Interviewer: The target is a coat protein from Fiersviridae, with this sequence: MGIRANITLTDANPTTPVNRVYYPTEMTGKVLNYVDRTQAIAAGQNKLSVSQVASSASSPTYKVKWKLVNPVLAQSSPSTASGIQPAPQVAYTNLATIDFVLHERATAQERKDLLAQLRDLIDEAIVTNQVESLDLIW

The starting minibinder is: SLLRRMQHKIVKKFKKDMLALVERELKAAKLNADMRMIVQSDVRDVLEVFESEVNNDPKMSIKEVYDLADETADAILKHARKYIRQVEEAAHHD

Folding the sequences together gives this model.
């Protein structure tokens, strides 16, 4: 059984894209967890997780779900009368998932083709307009 | 089969009860809606693996299902309480 390695994901910071390193952390049951500790406040740290189920005689599919969670911290309030600034809280959260359901009979090439199309879809203008500009499809 | 139906009923009830229990603990600890959403999303992932483990073993005994559920509950509650501790620590810092 191998040791989990870091996963590096690059953001779209307009000045210079930032490499975010997701370090392995404690599992939750059998769910594998990673955390990007760039944010000092734990509640605001980005999280990546994966759940995996191998195929079996009664269920002939491999199921893999990756989940990326980006909490966004509230900006500081104007100073209080005491001058003490409270700790930032999570204002909202963005979450994305990738769910794979892969039949055990699928060839390696069929799985490669599926992954390539998913990668290509994410870069399609219709999808980037939905996510980056909130332009819904009619 | 009767065993398969009993397995499904236990899994369905366990998932519902765990999500409700976690929500009550998170609300009692005053986690805001976004923090509760993060924790509940993690809990759902663990419950999906649990459900898949039961589904992948059609001959799993009812005792084994409950044993697996107990292990799952322990992992879930440990995880939720880690988030609760983070909120309590932030609330008490000078």
């Amino acid at each position: 059984m191998g040791i989990r390695a870091n996963i590096t994901l690059t953001d779209a910071n307009p000045t210079t894209p930032v490499n975010r390193v997701y370090y392995p952390t404690e599992m939750t049951g059998k769910v594998l967890n990673y955390v990007d500790r760039t944010q000092a406040i734990a509640a605001g740290q980005n999280k990546l997780s994966v759940s995996q189920v191998a195929s079996s005689a009664s269920s002939p599919t491999y199921k893999v779900k990756w989940k990326l969670v980006n909490p966004v911290l509230a900006q500081s309030s104007p100073s209080t009368a005491s001058g003490i600034q409270p700790a930032p809280q999570v204002a909202y959260t963005n979450l994305a998932t990738i769910d794979f359901v892969l039949h055990e009979r699928a060839t390696a090439q069929e799985r490669k083709d599926l992954l390539a199309q998913l990668r290509d879809l994410i870069d399609e203008a219709i999808v980037t307009n939905q996510v980056e500009s909130l332009d819904l499809i009619w | 089969s009767l065993l398969r139906r009993m397995q499904h009923k236990i899994v369905k009830k366990f998932k519902k009860d765990m999500l409700a229990l976690v929500e009550r603990e998170l609300k009692a600890a005053k986690l805001n809606a976004d923090m509760r959403m993060i924790v509940q999303s993690d809990v759902r992932d663990v419950l999906e693996v649990f459900e898949s483990e039961v589904n992948n073993d059609p001959k799993m005994s009812i005792k084994e299902v409950y044993d697996l559920a107990d292990e799952t509950a322990d992992a879930i509650l440990k995880h939720a309480r880690k988030y609760i501790r983070q909120v309590e620590e932030a609330a008490h810092h000078d």

Designer: All structures here are predicted, and every change in binding is a model's estimate rather than a measurement.

Interviewer: The first mutant takes alanine 75 to serine, in the binder's third helix. What happens?

Designer: It is predicted to be neutral. Ala75 only grazes the target's Thr28 and Gly29. Serine adds a hydrogen bond to the Gly29 backbone, but that isn't enough to displace the starting design as the running best.

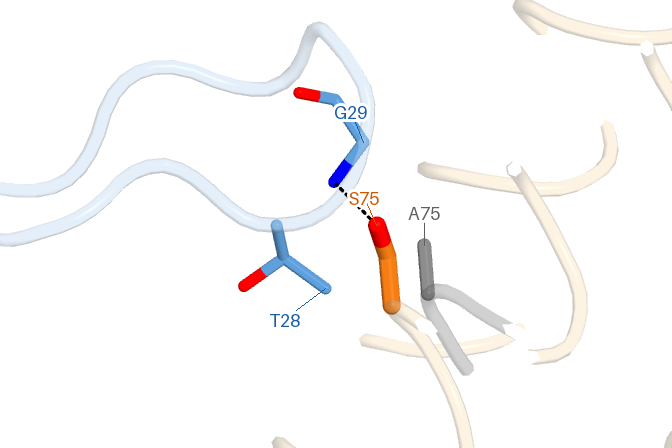
Alanine 75 to serine beside the target's Thr28 and Gly29, with the old side chain gray, the new one orange and target residues blue. The close-ups each come from a single predicted structure, whose polar contacts are dashed; the description keeps to bonds found in a majority of the models.

Interviewer: What about asparagine 55 to aspartate, in the binder's second helix?

Designer: Predicted binding is about the same. Both residues hydrogen-bond to the target's Ser58 through their own backbone, which probably makes the side chain less important. Asn55 stays.

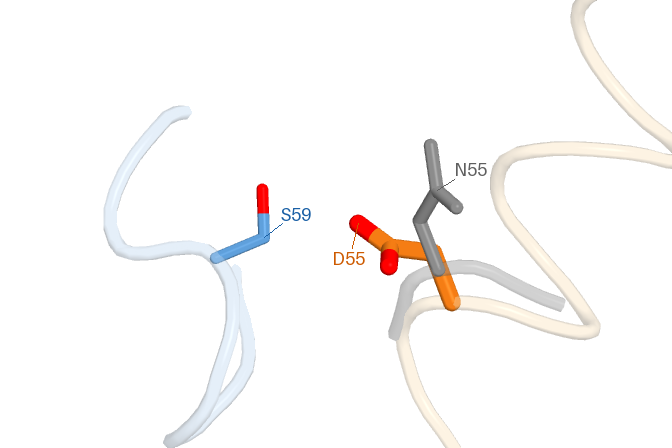
Asparagine 55 to aspartate, near the target's Ser59.

Interviewer: And glutamine 86 to phenylalanine, in the third helix?

Designer: The substitution is predicted to be tolerated, with no gain. Gln86 rests against the target's Ala42, and the ring reaches Ala43 as well. Those small side chains may offer it little surface to bury, and the running best is unchanged.

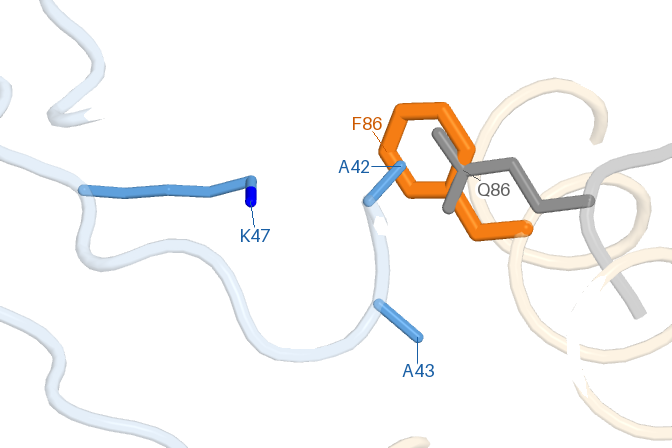
Glutamine 86 to phenylalanine, with the target's Ala42, Ala43 and Lys47.

Interviewer: How does methionine 6 to glutamate fare, in the binder's first helix?

Designer: That mutant is a better predicted binder and becomes the running best. Neither residue keeps any contact with the target. Elsewhere, the binder's Lys82 gains a salt bridge to the target's Glu26, so the effect may be indirect, but the contacts don't show how it arises.

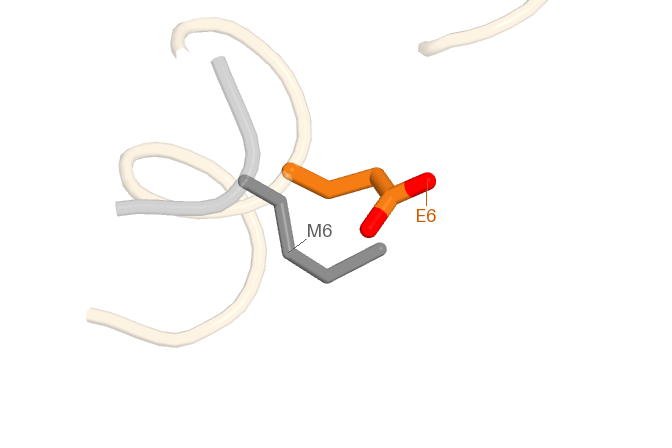
Methionine 6 to glutamate, with no target residue near enough to draw.

Interviewer: With Glu6 in place, what does lysine 78 to arginine do in the third helix?

Designer: It is predicted to be neutral, so Lys78 remains. The lysine forms a salt bridge with the target's Glu26, whereas arginine, despite its matching charge, settles on no partner. That bridge looks dispensable.

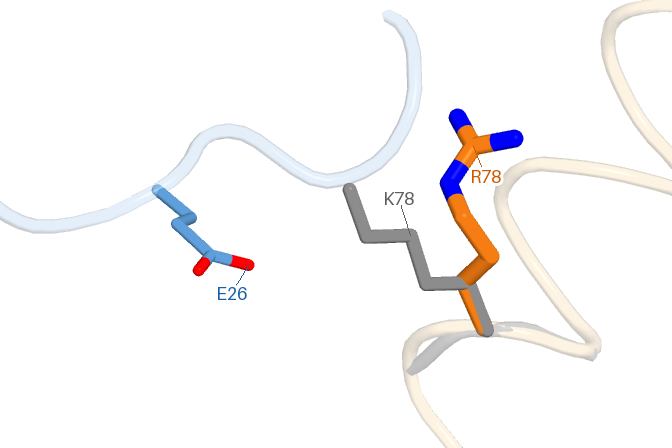
Lysine 78 to arginine, beside the target's Glu26.

Interviewer: Next is aspartate 45 to serine, midway along the second helix.

Designer: Predicted binding is weaker, and the substitution is dropped. Asp45 forms salt bridges with the target's Lys65 and Lys67, neighbors on one strand. Serine, short and uncharged, merely brushes Lys67 and the target's Val31. The likely cost is the negative charge that those lysines favor.

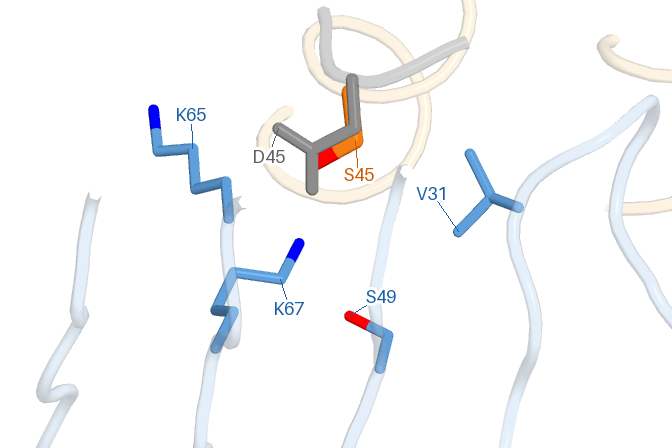
Aspartate 45 to serine, among the target's Val31, Ser49, Lys65 and Lys67.

Interviewer: What comes of asparagine 32 to leucine, in the loop before the second helix?

Designer: It is predicted to be damaging. Asn32 hydrogen-bonds to the backbone of the target's Val90, which leucine's side chain cannot do, and the binder sits differently. Its Ala75 and Gln86 pick up contacts, but Asp34 leaves the target's Tyr92, Met35 leaves Gln89, and Lys82 loses its bridge to Glu26. Asn32 seems to help position the binder, and it stays.

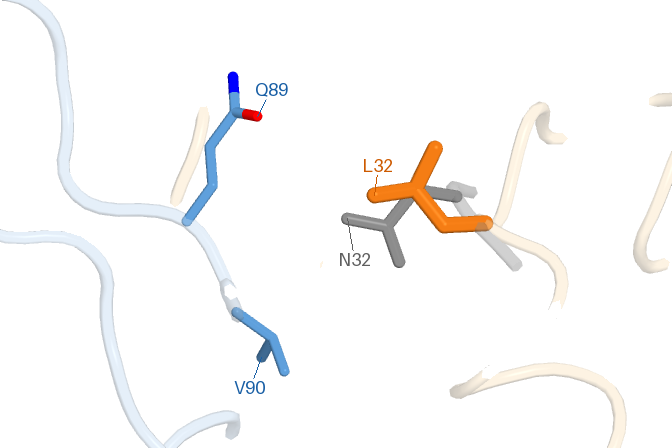
Asparagine 32 to leucine, next to the target's Gln89 and Val90.

Interviewer: And tyrosine 83 to lysine, in the third helix?

Designer: This mutant is less likely to bind, by the model, so Tyr83 is kept. The tyrosine lightly touches the target's Ala43, Lys47 and Val90. Lysine brings a positive charge close to Lys47, and repulsion is a plausible cause. The binder's Ile38 gains contact with the target's Leu95, but the Met35 contact with Gln89 and the Lys82 bridge both disappear.

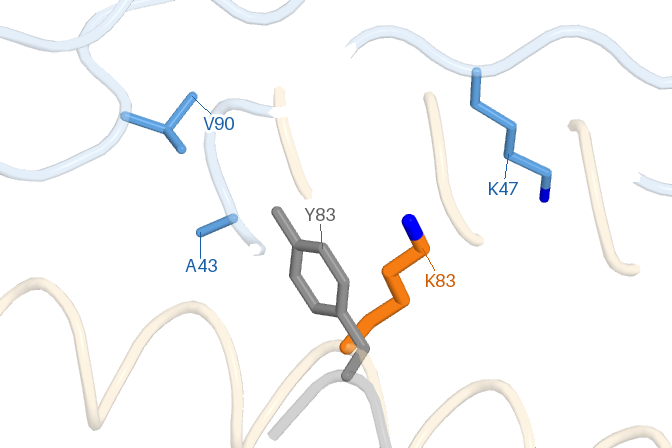
Tyrosine 83 to lysine, facing the target's Ala43, Lys47 and Val90.

Interviewer: Back at an earlier position, what about alanine 75 to glutamate?

Designer: Predicted binding hardly moves. Glutamate lies against the target's Gly29 and hydrogen-bonds to its backbone, where alanine makes only glancing contact. As with serine, the added bond brings no evident benefit, and Ala75 remains.

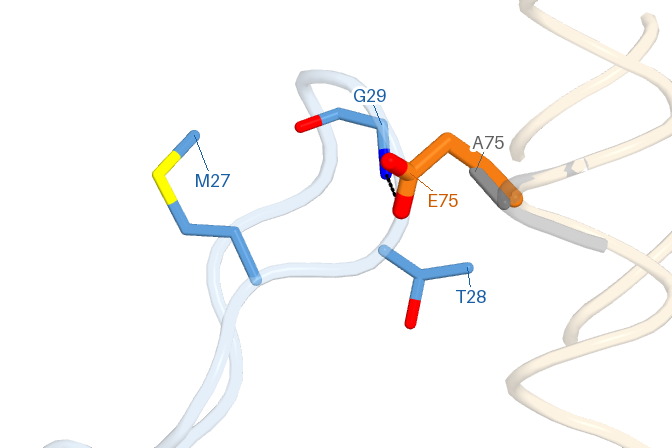
Alanine 75 to glutamate, near the target's Met27, Thr28 and Gly29.

Interviewer: How about aspartate 34 to asparagine, at the start of the second helix?

Designer: It is predicted to be beneficial and joins Glu6 in the running best. Asp34 leans on the target's Tyr92, while Asn34 sits against Val90 and hydrogen-bonds to the backbone of Val90 and Ala91. An amide can donate hydrogen bonds to backbone carbonyls and a charged carboxylate cannot, which may explain the gain. The binder's Val87 also comes to rest on the target's Pro88.

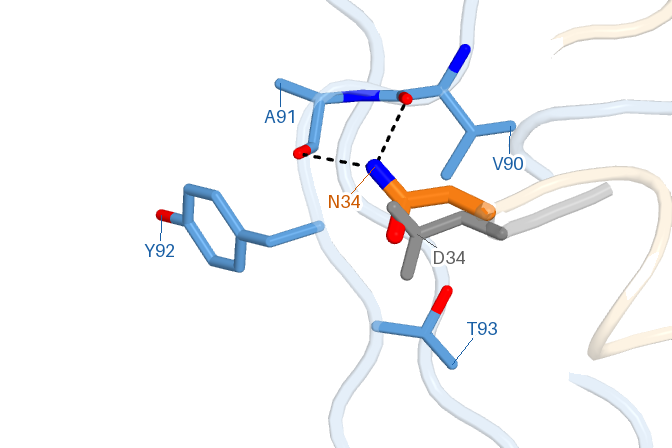
Aspartate 34 to asparagine, alongside the target's Val90, Ala91, Tyr92 and Thr93.

Interviewer: On that background, what does lysine 82 to asparagine do in the third helix?

Designer: It is predicted to be tolerated, without improving on the running best. The salt bridge to the target's Glu26 fades to a faint contact. Meanwhile the binder's Asp42 gains a bridge to the target's Lys47, which may compensate.

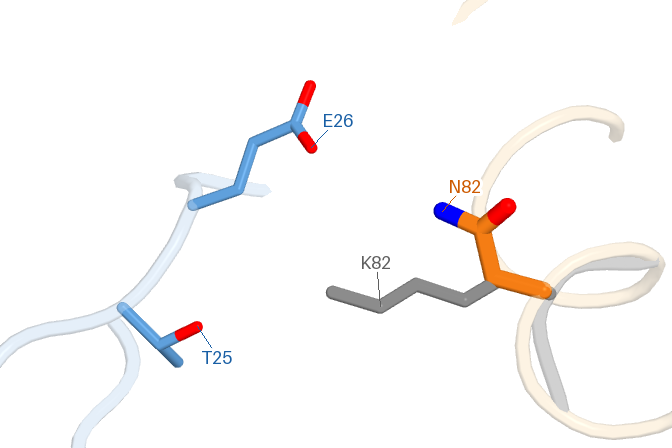
Lysine 82 to asparagine, near the target's Thr25 and Glu26.

Interviewer: And lysine 78 to tyrosine?

Designer: The model finds it about equally likely to bind. Tyrosine lies against the target's Glu26 and hydrogen-bonds to it, replacing the salt bridge. That appears to be an even trade, so Lys78 is retained.

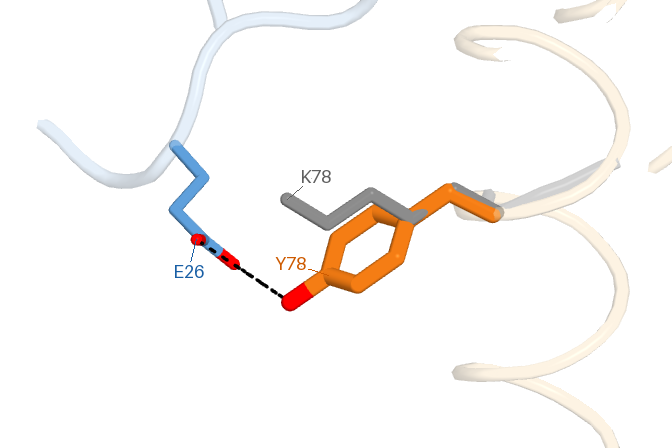
Lysine 78 to tyrosine, beside the target's Glu26.

Interviewer: What happens with aspartate 45 to valine?

Designer: It is a poorer predicted binder and is set aside. Valine makes nonpolar contact with the target's Val31 but gives up the bridges to Lys65 and Lys67. The binder's Glu48 pairs with Lys65 instead, apparently without making up the loss. Serine and valine differ in polarity yet both fall short, which points to the missing charge.

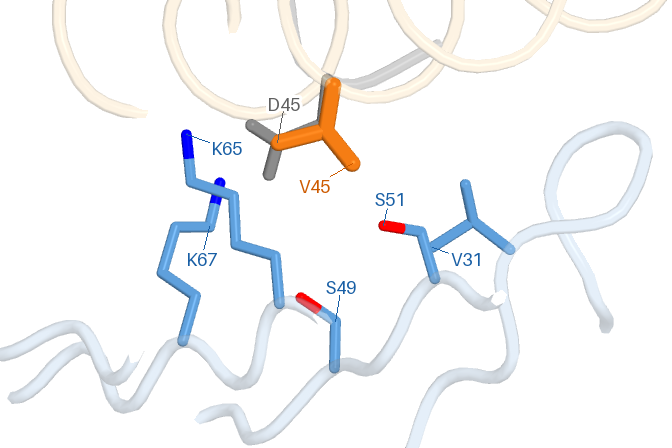
Aspartate 45 to valine, among the target's Val31, Ser49, Ser51, Lys65 and Lys67.

Interviewer: And lysine 82 to methionine?

Designer: It is predicted to be deleterious, so Lys82 stays. Methionine loses the bridge to the target's Glu26 and finds no other partner. Contacts also rearrange farther away: the binder's Asn34, Met35 and Ile38 gain some, but Met35 parts from the target's Gln89, Ile38 from Val90, and Val87 from Pro88. Since asparagine is tolerated here, the lost bridge alone is an unlikely explanation. This position may simply prefer a polar side chain.

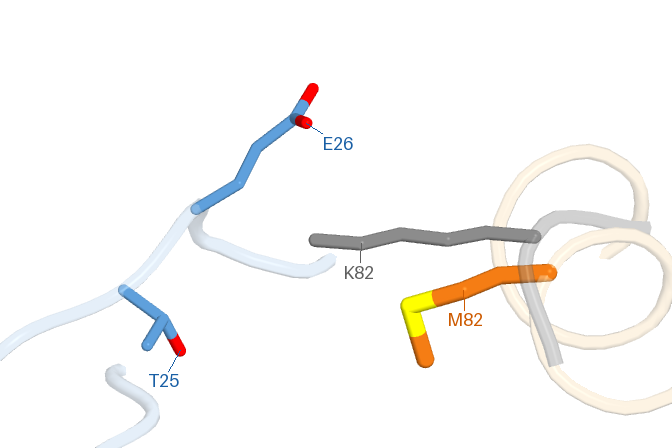
Lysine 82 to methionine, near the target's Thr25 and Glu26.

Interviewer: What does the model make of lysine 78 to asparagine?

Designer: Predicted binding is essentially unchanged, as is the running best. The shorter asparagine gives up the bridge to the target's Glu26 and gains nothing in return. Together with arginine and tyrosine, it suggests that little depends on this side chain.

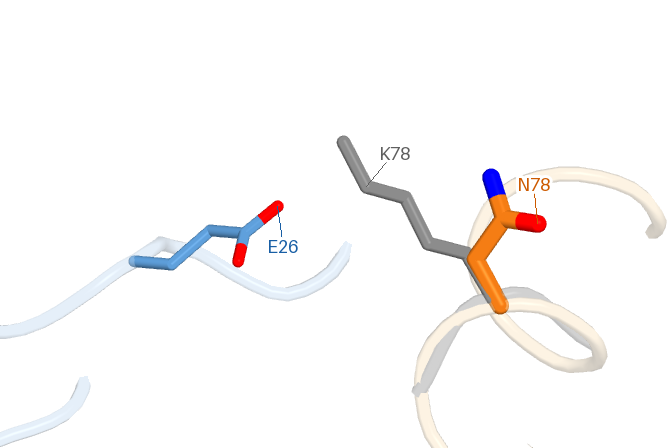
Lysine 78 to asparagine, with the target's Glu26.

Interviewer: Then there is serine 52 to lysine, toward the end of the second helix.

Designer: That is predicted to be advantageous, and it enters the running best alongside Glu6 and Asn34. Ser52 contacts only the target's Val53. Lysine keeps that contact, lies along the target's Lys63, and hydrogen-bonds to the Ser59 side chain and the backbone of Ser59 and Thr61. Its length probably lets it reach partners that serine cannot, despite the like charge on Lys63. The binder's Glu48 also gains a bridge to the target's Lys65, and Val49 meets Val53.

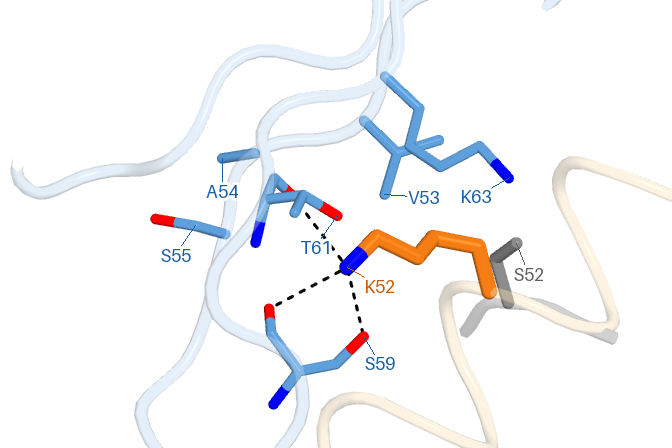
Serine 52 to lysine, with the target's Val53, Ala54, Ser55, Ser59, Thr61 and Lys63.

Interviewer: And valine 46 to lysine, in the middle of the same helix?

Designer: Predicted binding is far weaker, and Val46 is kept. Valine nestles against the target's Thr28 and Val31. Lysine still touches Thr28, even hydrogen-bonding to it, but loses Val31. The binder's His79 also loses its hydrogen bond and packing with Thr28, and Lys78 its bridge to Glu26. A long, charged side chain seems to fit this snug spot badly, disturbing the third helix's contacts too.

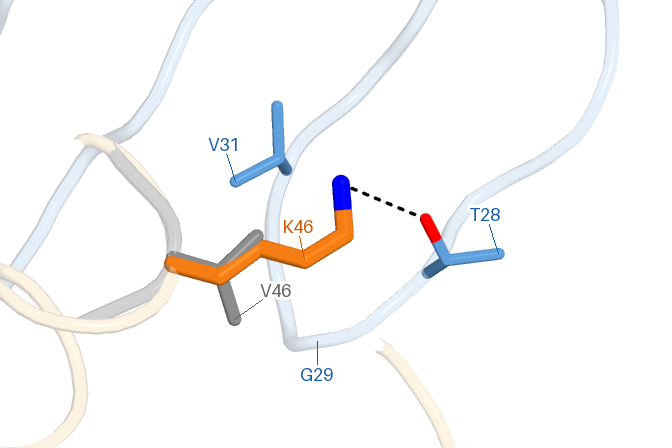
Valine 46 to lysine, against the target's Thr28, Gly29 and Val31.

Interviewer: Which design comes out best overall?

Designer: The one combining methionine 6 to glutamate, aspartate 34 to asparagine and serine 52 to lysine. It is a far better predicted binder than the start, and its interface is modelled with confidence.

Its sequence is: SLLRREQHKIVKKFKKDMLALVERELKAAKLNANMRMIVQSDVRDVLEVFEKEVNNDPKMSIKEVYDLADETADAILKHARKYIRQVEEAAHHD

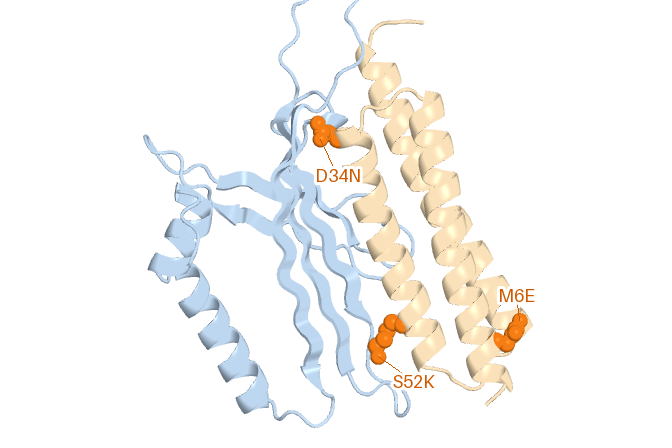
The final complex, with the target pale blue, the binder pale orange and the side chains that differ from the start as orange spheres.

Interviewer: So what does this target want from a binder?

Designer: The predictions favor an interface built mainly on the binder's second helix. At its center, they favor a negative charge at position 45, facing the target's Lys65 and Lys67, and a compact nonpolar residue at 46, against Thr28 and Val31. The binder's Asp42 and Glu48 add salt bridges to the target's lysines, though neither is tested by substitution.

At one end, the model prefers asparagines at binder positions 32 and 34, bonding to the target's backbone around Val90 and Ala91. At the other, it prefers a long hydrogen-bond donor, lysine, at 52, reaching the target's Ser59 and Thr61. Glutamate at binder position 6 is also favored, for reasons the contacts leave unclear.

Binder positions 55, 75, 78 and 86 accept the substitutions tried, but added contacts there bring no predicted gain. The predictions argue against removing the charge at 45, placing leucine at 32 or methionine at 82, putting a positive charge at 83 beside the target's Lys47, and above all introducing lysine at 46.